The starting design is a nanobody that lies across a strand and a neighbouring helix of its target, a DUF4936 domain-containing protein from Betaproteobacteria. All structures and binding outcomes described here come from computation, with nothing measured.

Target sequence: MQTLFVYYKLPVTEHDKWRPQVEAFQNELRQKWSGLSTSLMQRPEATPEGIETWMEIYSHEKGVTQEIMDSIAALAIAHGLPPKRMAEFFIPLR

Starting nanobody: QVQLVESGGGLVQAEGSLRLSCLVSGDVVLIISMGWYRQAPGKQREFVARIMGFDTLDYADSVRGRFTISKDNSKKTLYLQMGSLQPEDTAVYYCRLRGSRSYWGQGTQVTVSS

The predicted pose of the binder on its target:
Amino acid sequence: MQTLFVYYKLPVTEHDKWRPQVEAFQNELRQKWSGLSTSLMQRPEATPEGIETWMEIYSHEKGVTQEIMDSIAALAIAHGLPPKRMAEFFIPLR
Amino acid sequence: QVQLVESGGGLVQAEGSLRLSCLVSGDVVLIISMGWYRQAPGKQREFVARIMGFDTLDYADSVRGRFTISKDNSKKTLYLQMGSLQPEDTAVYYCRLRGSRSYWGQGTQVTVSS
Repeated sequence: MQTLFVYYKLPVTEHDKWRPQVEAFQNELRQKWSGLSTSLMQRPEATPEGIETWMEIYSHEKGVTQEIMDSIAALAIAHGLPPKRMAEFFIPLR
Repeated sequence: QVQLVESGGGLVQAEGSLRLSCLVSGDVVLIISMGWYRQAPGKQREFVARIMGFDTLDYADSVRGRFTISKDNSKKTLYLQMGSLQPEDTAVYYCRLRGSRSYWGQGTQVTVSS
């Protein structure tokens, strides 16, 4: 079952601006997709230049399907989320 | 709307070099990988190189050591540096961006003369 990890960088000065927007986005996804689990994490410290790295994690009992991926992309646009969102799929260790 | 536009193809003699570029435009909100594929006449499209998460690079065995993939995020451009070119590298080269869906460029012709 595929788990999606989405990560990006943003300035510490924008932390309070983006946090509620990402949380609202994730809440909407959970409302739309029964059984979808979401997390929002960050690296422990920003860089000396004041750049944070955030990680969004999405998992579902049946895996993060194409339909869920389409929703993530569409809702990210609708919520005006930070651009340049890198993503990678991981599966449970075999 | 995401668009990919390749450039830099052309005619080159064996053992020569070329650098392909792929300009990415539009609203790209999710990127799994970016890469290059190629299709020779009468053959299926085949993988050449890609950049994945954590800047992991992956190459087809046939091009490893001769081709180098890279990107410039400020220019929204993906590159393929092709060295030690051989006639077998003759193909149309396509840029691919894999996000929530796959996007392909129109392709650029590379012809390697012996």

Numbering is sequential along each chain, not by an antibody scheme. In CDR1, Val29 rests on the target's helix at Ala73 and Ile77, and Leu30 sits between helix and sheet. Ile31 pairs its backbone with the target's, while Ile32 lies against target Ala87 and Phe89. In CDR2, Phe54 meets target Tyr7, Glu88 and Phe90. From CDR3, Ser100 and Arg101 reach the helix at Gln66, Met69 and Asp70. Each mutant is built on and compared with the template, meaning the best design so far.

## Leu30Phe

The binder's Leu30 touches target Val6, Met69 and Ala87. For Leu30Phe, the predicted outcome is a large gain of affinity.

Phe30 keeps Met69 and Ala87, gives up Val6, and reaches Leu4 and Arg85. Nearby, binder Asp27 now meets target Ile77 and Val29 meets Ala76, although Ser100 leaves Met69. The ring probably fills the largely nonpolar space between helix and sheet better than leucine does. This mutant becomes the template.

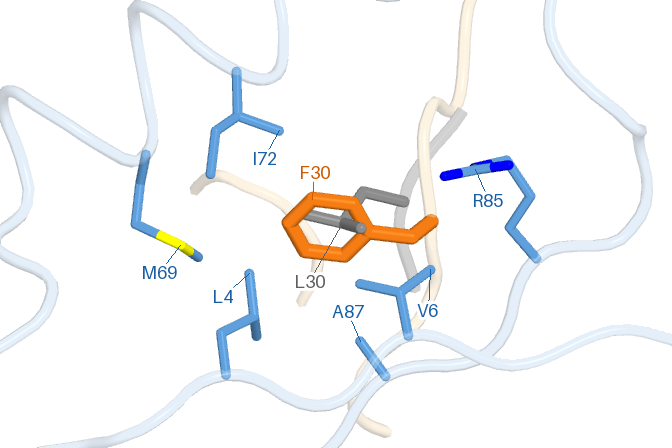
Leu30Phe, with the old side chain in gray, the new one in orange, and target Leu4, Val6, Met69, Ile72, Arg85 and Ala87 in blue. The close-ups each come from a single predicted structure, whose polar contacts are dashed; the description keeps to bonds found in a majority of the models.

## Ile31Ala

Binder Ile31 makes backbone-to-backbone hydrogen bonds with target Arg85 and Ala87, and its side chain lies on Met86. With Ile31Ala in place, the binder is expected to hold the target more loosely.

The hydrogen bonds survive, but the Met86 contact goes. A methyl group is probably too short to cover the methionine, so Ile31 stays.

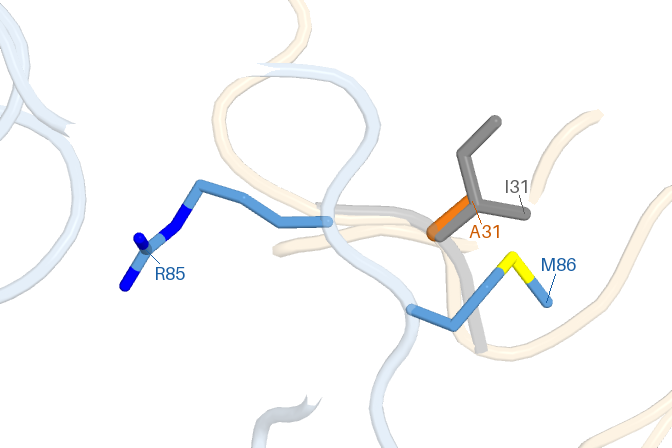
Ile31Ala beside target Arg85 and Met86.

## Ile31Leu

This change swaps the isoleucine on target Met86 for its isomer. When introduced into the binder, Ile31Leu is predicted to impair binding severely.

The mutant has no reliable docked position, so its contacts cannot be read. Isoleucine branches at the β-carbon, which favors an extended backbone, whereas leucine branches farther out and may fit poorly beside the target's strand. The template is unchanged.

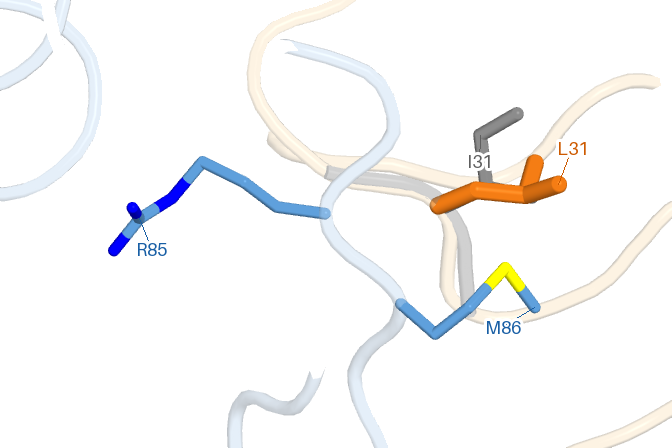
Ile31Leu with target Arg85 and Met86.

## Arg101Lys

Binder Arg101 forms a salt bridge with target Asp70. Arg101Lys is flagged for a large predicted loss of affinity.

Lys101 keeps the charge but finds no lasting partner. CDR1 also loses contacts: Asp27 with target Ile77, Val29 with Ala76, and Phe30 with Leu4. Arginine's longer reach and its ability to offer a carboxylate two hydrogen bonds probably matter here. Arg101 is retained.

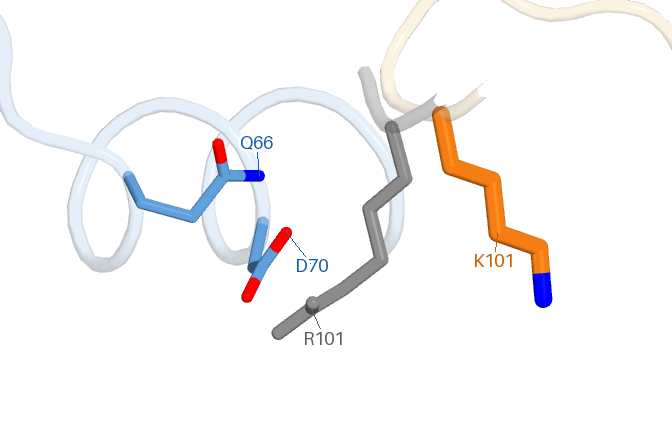
Arg101Lys near target Gln66 and Asp70.

## Ile31Val

Valine shortens binder Ile31 by one carbon where it covers target Met86. Modelled binding after Ile31Val is about the same.

Val31 preserves that contact and the backbone bonds to Arg85 and Ala87. Set beside alanine and leucine, this suggests that a nonpolar, β-branched shape matters more than exact length. With nothing gained, the template keeps Ile31.

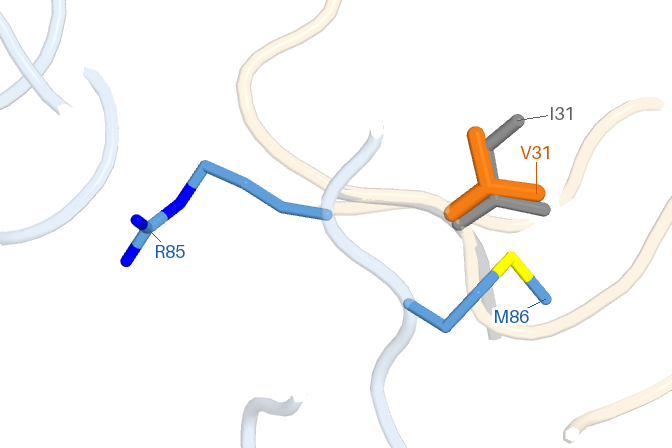
Ile31Val next to target Arg85 and Met86.

## Phe54Ala

In the current template, the one steady contact of binder Phe54 is a backbone hydrogen bond to target Tyr7. The predicted outcome of Phe54Ala is a loss of affinity.

Ala54 keeps that bond, while a backbone bond from binder Val29 to target Arg85 disappears. The local contacts do not explain the loss, though the ring may give loose cover to the sheet. Phe54 stays.

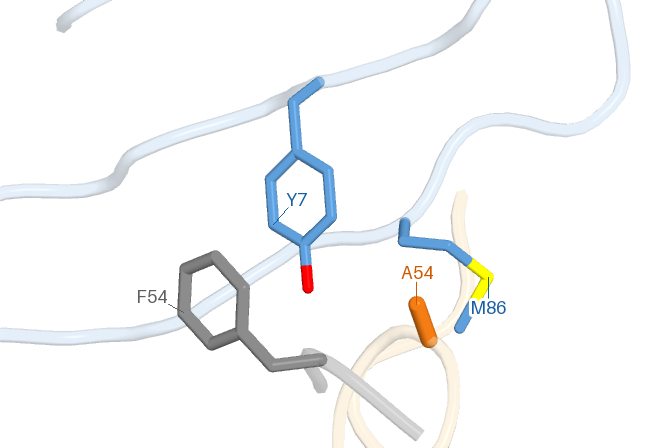
Phe54Ala with target Tyr7 and Met86, the old binder overlaid on the new pose.

## Ser100Thr and Arg101Lys

Binder Ser100 has a backbone hydrogen bond to target Gln66, and Arg101 pairs with Asp70. Once Ser100Thr and Arg101Lys are both made, the binder is expected to bind far more loosely.

Thr100 keeps the bond and adds contact with Met69, but Lys101 again has no stable partner. Binder Phe30 gains target Ile72 and Ala73, and Phe54 gains Phe90, while Asp27 loses Ile77 and Val29 loses Ala76 and Arg85. Arg101Lys alone is enough for a large predicted loss, and threonine does not rescue it. Neither change is kept.

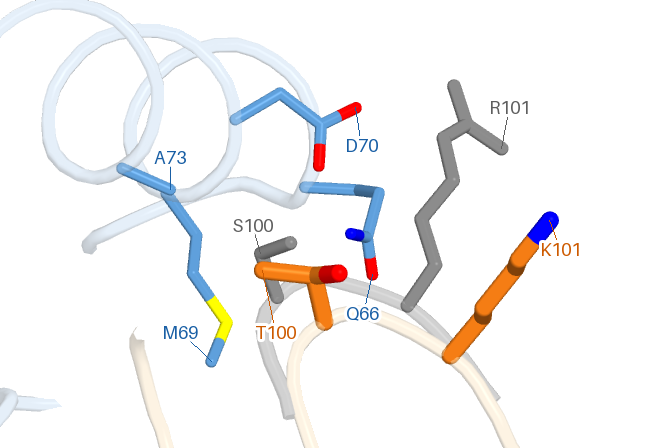
Ser100Thr and Arg101Lys facing target Gln66, Met69, Asp70 and Ala73.

## Ile31Thr

Threonine brings a hydroxyl to binder position 31, where isoleucine covers target Met86 and pairs with the strand. In the model, Ile31Thr greatly impairs binding.

No dependable pose emerges. Threonine is nearly the shape of the tolerated valine, so polarity is the likely problem: a hydroxyl against methionine would shed water without gaining a good partner. Ile31 remains.

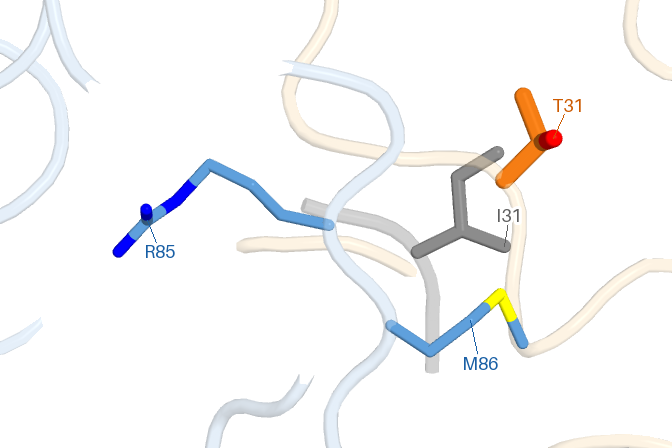
Ile31Thr with target Arg85 and Met86, the mutant overlaid on the earlier design's pose.

## Ile31Tyr and Ser100Leu

Both changes enlarge binder residues whose backbones bond to the target, Ile31 at Arg85 and Ala87, and Ser100 at Gln66. The flag on Ile31Tyr with Ser100Leu is a large predicted drop in affinity.

The mutant's placement is too uncertain to assign contacts. A bulky tyrosine would fit the pattern of poor tolerance at position 31, but the two effects cannot be separated. The template stands.

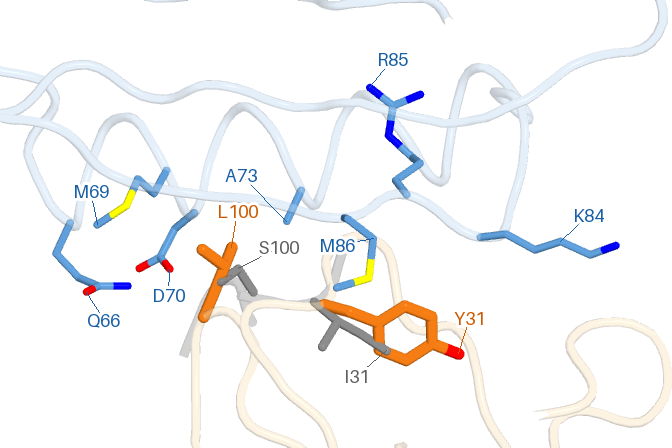
Ile31Tyr and Ser100Leu among target Gln66, Met69, Asp70, Ala73, Lys84, Arg85 and Met86.

## Val29Ala and Thr56Arg

Binder Val29 touches target Ala73, Ala76 and Ile77 and bonds through its backbone to Arg85, while Thr56 has no regular target contact. Predicted binding after Val29Ala and Thr56Arg is stronger.

Ala29 gives up only Ala76, and Arg56 forms a salt bridge with target Glu88. Binder Phe30 trades Leu4 for Ala73. The new charge pair may help, as may a closer approach to the helix, but neither change is tested alone. Both enter the template.

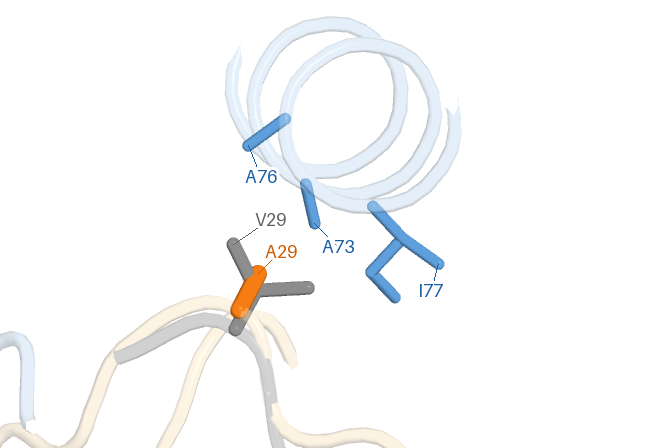
Val29Ala against target Ala73, Ala76 and Ile77.

## Ile31Thr with Ala29 and Arg56 present

In the updated template, binder Ile31 still covers target Met86 and bonds to Arg85 and Ala87. Here the predicted outcome of Ile31Thr is a large loss of affinity.

Thr31 holds no consistent contact, not even the backbone pairing. Similar results on two templates suggest that the position itself disfavors a polar group. Ile31 is kept.

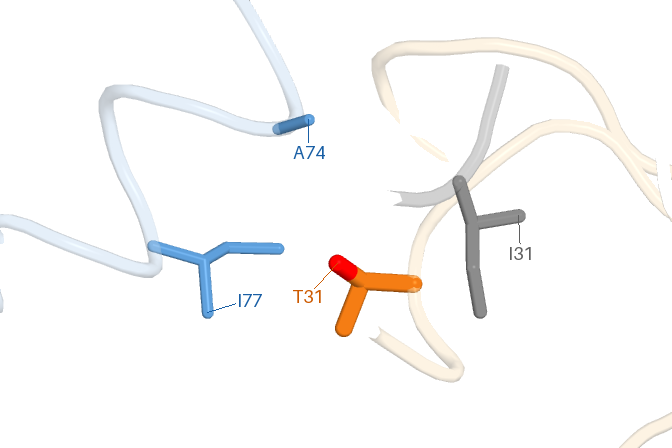
Ile31Thr with target Ala74 and Ile77, the old binder overlaid on the new pose.

## Phe54Asn and Ser100Asp

Binder Phe54 now both touches and hydrogen-bonds to target Tyr7, while Ser100 bonds to Gln66 and touches Met69. Carrying Phe54Asn and Ser100Asp, the binder is expected to bind more loosely.

Both backbone bonds persist, and binder Gly53 adds one to Tyr7. Asn54 trades side-chain contact with Tyr7 for contact and a hydrogen bond with Glu88, which loses its salt bridge to binder Arg56. Asp100 moves from Met69 to Ala73 and sits close to the like-charged Asp70, while binder Arg101 loses a contact with Gln66. Repulsion, the missing ring or the broken bridge could each contribute. Both changes are dropped.

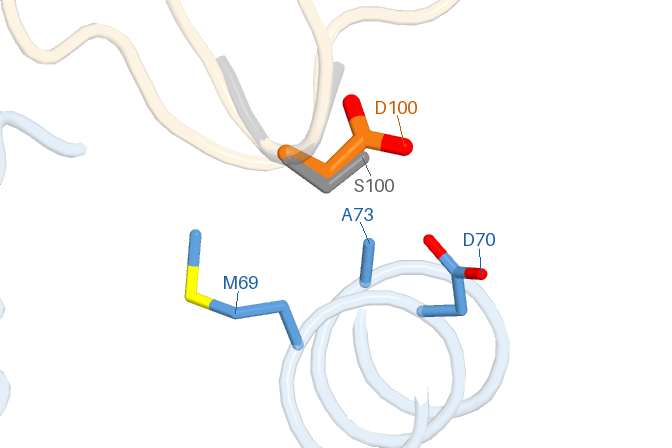
Ser100Asp near target Met69, Asp70 and Ala73.

## Phe30Tyr

Binder Phe30 sits among target Met69, Ala73, Arg85 and Ala87. Introducing Phe30Tyr is predicted to impair binding.

Tyr30 keeps the last three contacts and replaces packing against Met69 with a hydrogen bond to its backbone. That bond probably does not repay the cost of burying a hydroxyl in nonpolar surroundings. Phe30 stays.

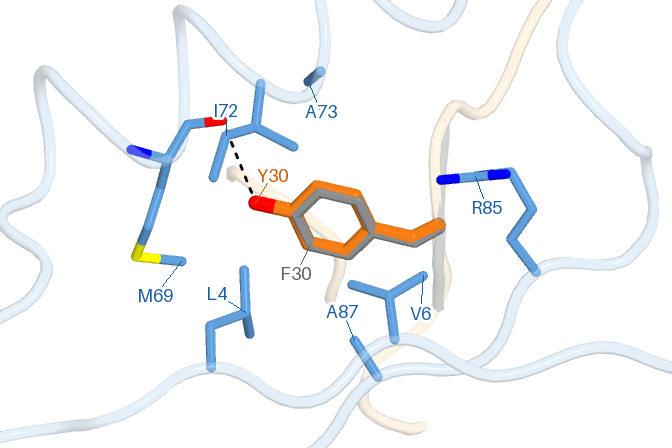
Phe30Tyr amid target Leu4, Val6, Met69, Ile72, Ala73, Arg85 and Ala87.

## Ala29Thr and Arg101Asn

Binder Ala29 touches target Ala73 and Ile77 and bonds to Arg85, while Arg101 lies along Gln66 and pairs with Asp70. Ala29Thr with Arg101Asn is flagged for a large computed loss of affinity.

Thr29 stays on the helix but loses the backbone bond. Asn101, short and neutral, holds on to nothing. Losing the salt bridge is a likely cause, as with lysine, though threonine may share the blame. Neither change is carried forward.

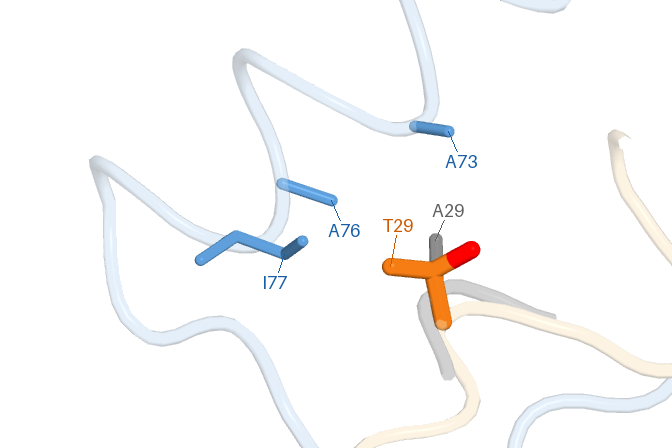
Ala29Thr beside target Ala73, Ala76 and Ile77.

## Phe54Trp

Binder Phe54 rests on target Tyr7 and bonds to it through the backbone. Binding after Phe54Trp is predicted to be stronger.

Trp54 lacks that hydrogen bond but keeps side-chain contact with Tyr7 and extends to target Thr53. The larger ring probably covers enough extra sheet surface to outweigh the lost bond. This mutant becomes the template.

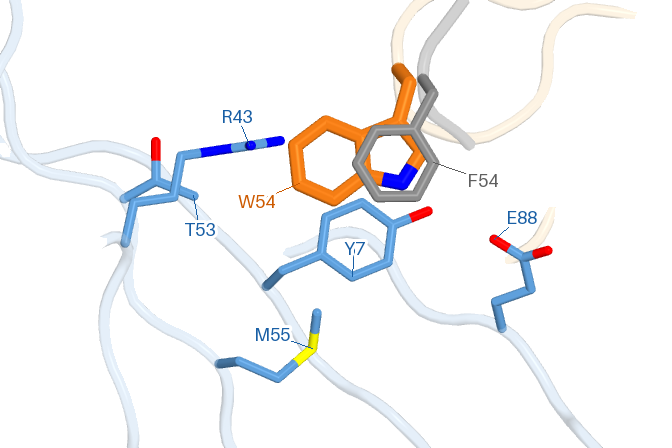
Phe54Trp with target Tyr7, Arg43, Thr53, Met55 and Glu88.

## Phe30His and Met52Phe

Binder Phe30 contacts target Met69, Ala73, Arg85 and Ala87, whereas Met52 only grazes Met86. For Phe30His with Met52Phe, the predicted outcome is a large loss of affinity.

His30 leaves Met69 and Ala87, picks up Val6 and Ile72, and hydrogen-bonds to Arg85. Phe52 makes no lasting contact. Binder Trp54 gains target Lys9, and Ala29 loses its bond to Arg85. A polar ring may be unwelcome at position 30, as tyrosine suggests, but Phe52 could also disturb CDR2. The template keeps Phe30 and Met52.

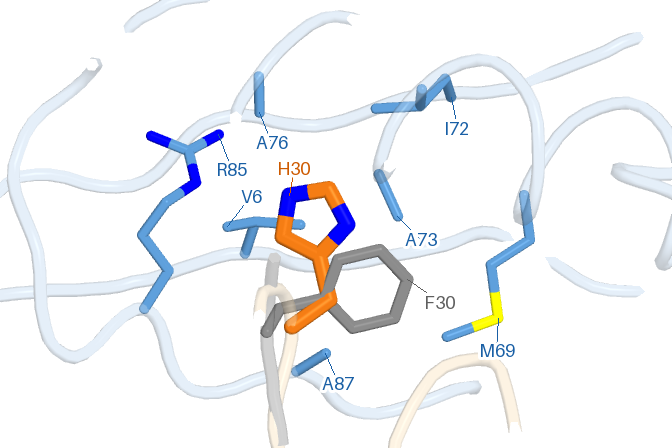
Phe30His among target Val6, Met69, Ile72, Ala73, Ala76, Arg85 and Ala87.

## Gly53Val

Binder Gly53 lightly brushes target Tyr7 and Met86. With Gly53Val in place, the binder is expected to grip the target less tightly.

Val53 contacts Tyr7, Met86, Ala87 and Glu88, while binder Ser100 loses Met69. The added contacts do not account for the result; valine may crowd the sheet or strain a turn that suits glycine. Gly53 is retained.

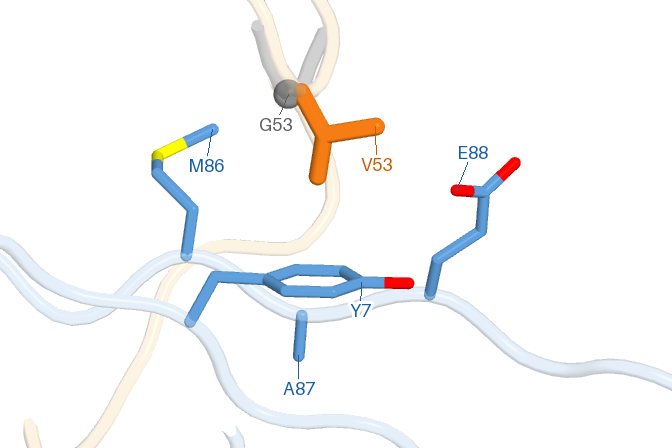
Gly53Val against target Tyr7, Met86, Ala87 and Glu88.

## Trp54Ala

Binder Trp54 spans target Tyr7 and Thr53. When introduced, Trp54Ala is predicted to weaken binding.

Ala54 regains the backbone bond to Tyr7 but loses both side-chain contacts, and binder Phe30 leaves target Met69. Together with the earlier changes here, this suggests that aromatic coverage is worth more than that bond. Trp54 stays.

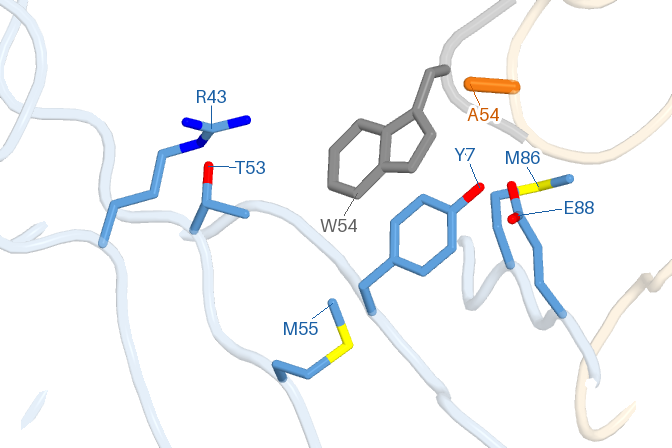
Trp54Ala with target Tyr7, Arg43, Thr53, Met55, Met86 and Glu88.

## The resulting design

The best design carries Val29Ala, Leu30Phe, Phe54Trp and Thr56Arg. Its interface is modelled with confidence, and it is predicted to bind far better than the starting nanobody.

Final nanobody: QVQLVESGGGLVQAEGSLRLSCLVSGDVAFIISMGWYRQAPGKQREFVARIMGWDRLDYADSVRGRFTISKDNSKKTLYLQMGSLQPEDTAVYYCRLRGSRSYWGQGTQVTVSS

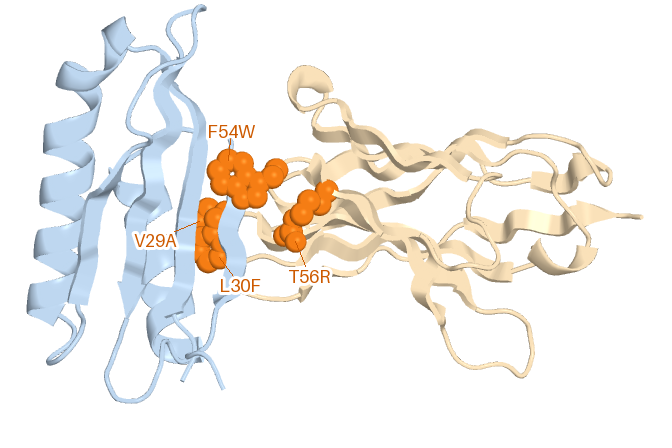
The whole final complex, with the target in pale blue, the binder in pale orange, and side chains that differ from the start as orange spheres.

The predictions favor a nonpolar center in CDR1. Binder position 30 does best with phenylalanine between the target's helix and sheet. Position 31 needs isoleucine or valine over Met86, with its backbone paired to Arg85 and Ala87. On either side, Ala29 fits against target Ala73 and Ile77, and Ile32, never varied, covers Ala87 and Phe89.

Around that center, they favor glycine at 53, a large aromatic at 54 over target Tyr7 and Thr53, and arginine at 101 for Asp70. Arg56 opposite Glu88 also belongs to the best design, although its benefit is not separated from that of Ala29.

The predictions argue against polar rings at 30, against alanine, leucine or threonine at 31, against removing the ring at 54, and against even lysine at 101. Less certainly, they discourage an acid at 100, next to target Asp70.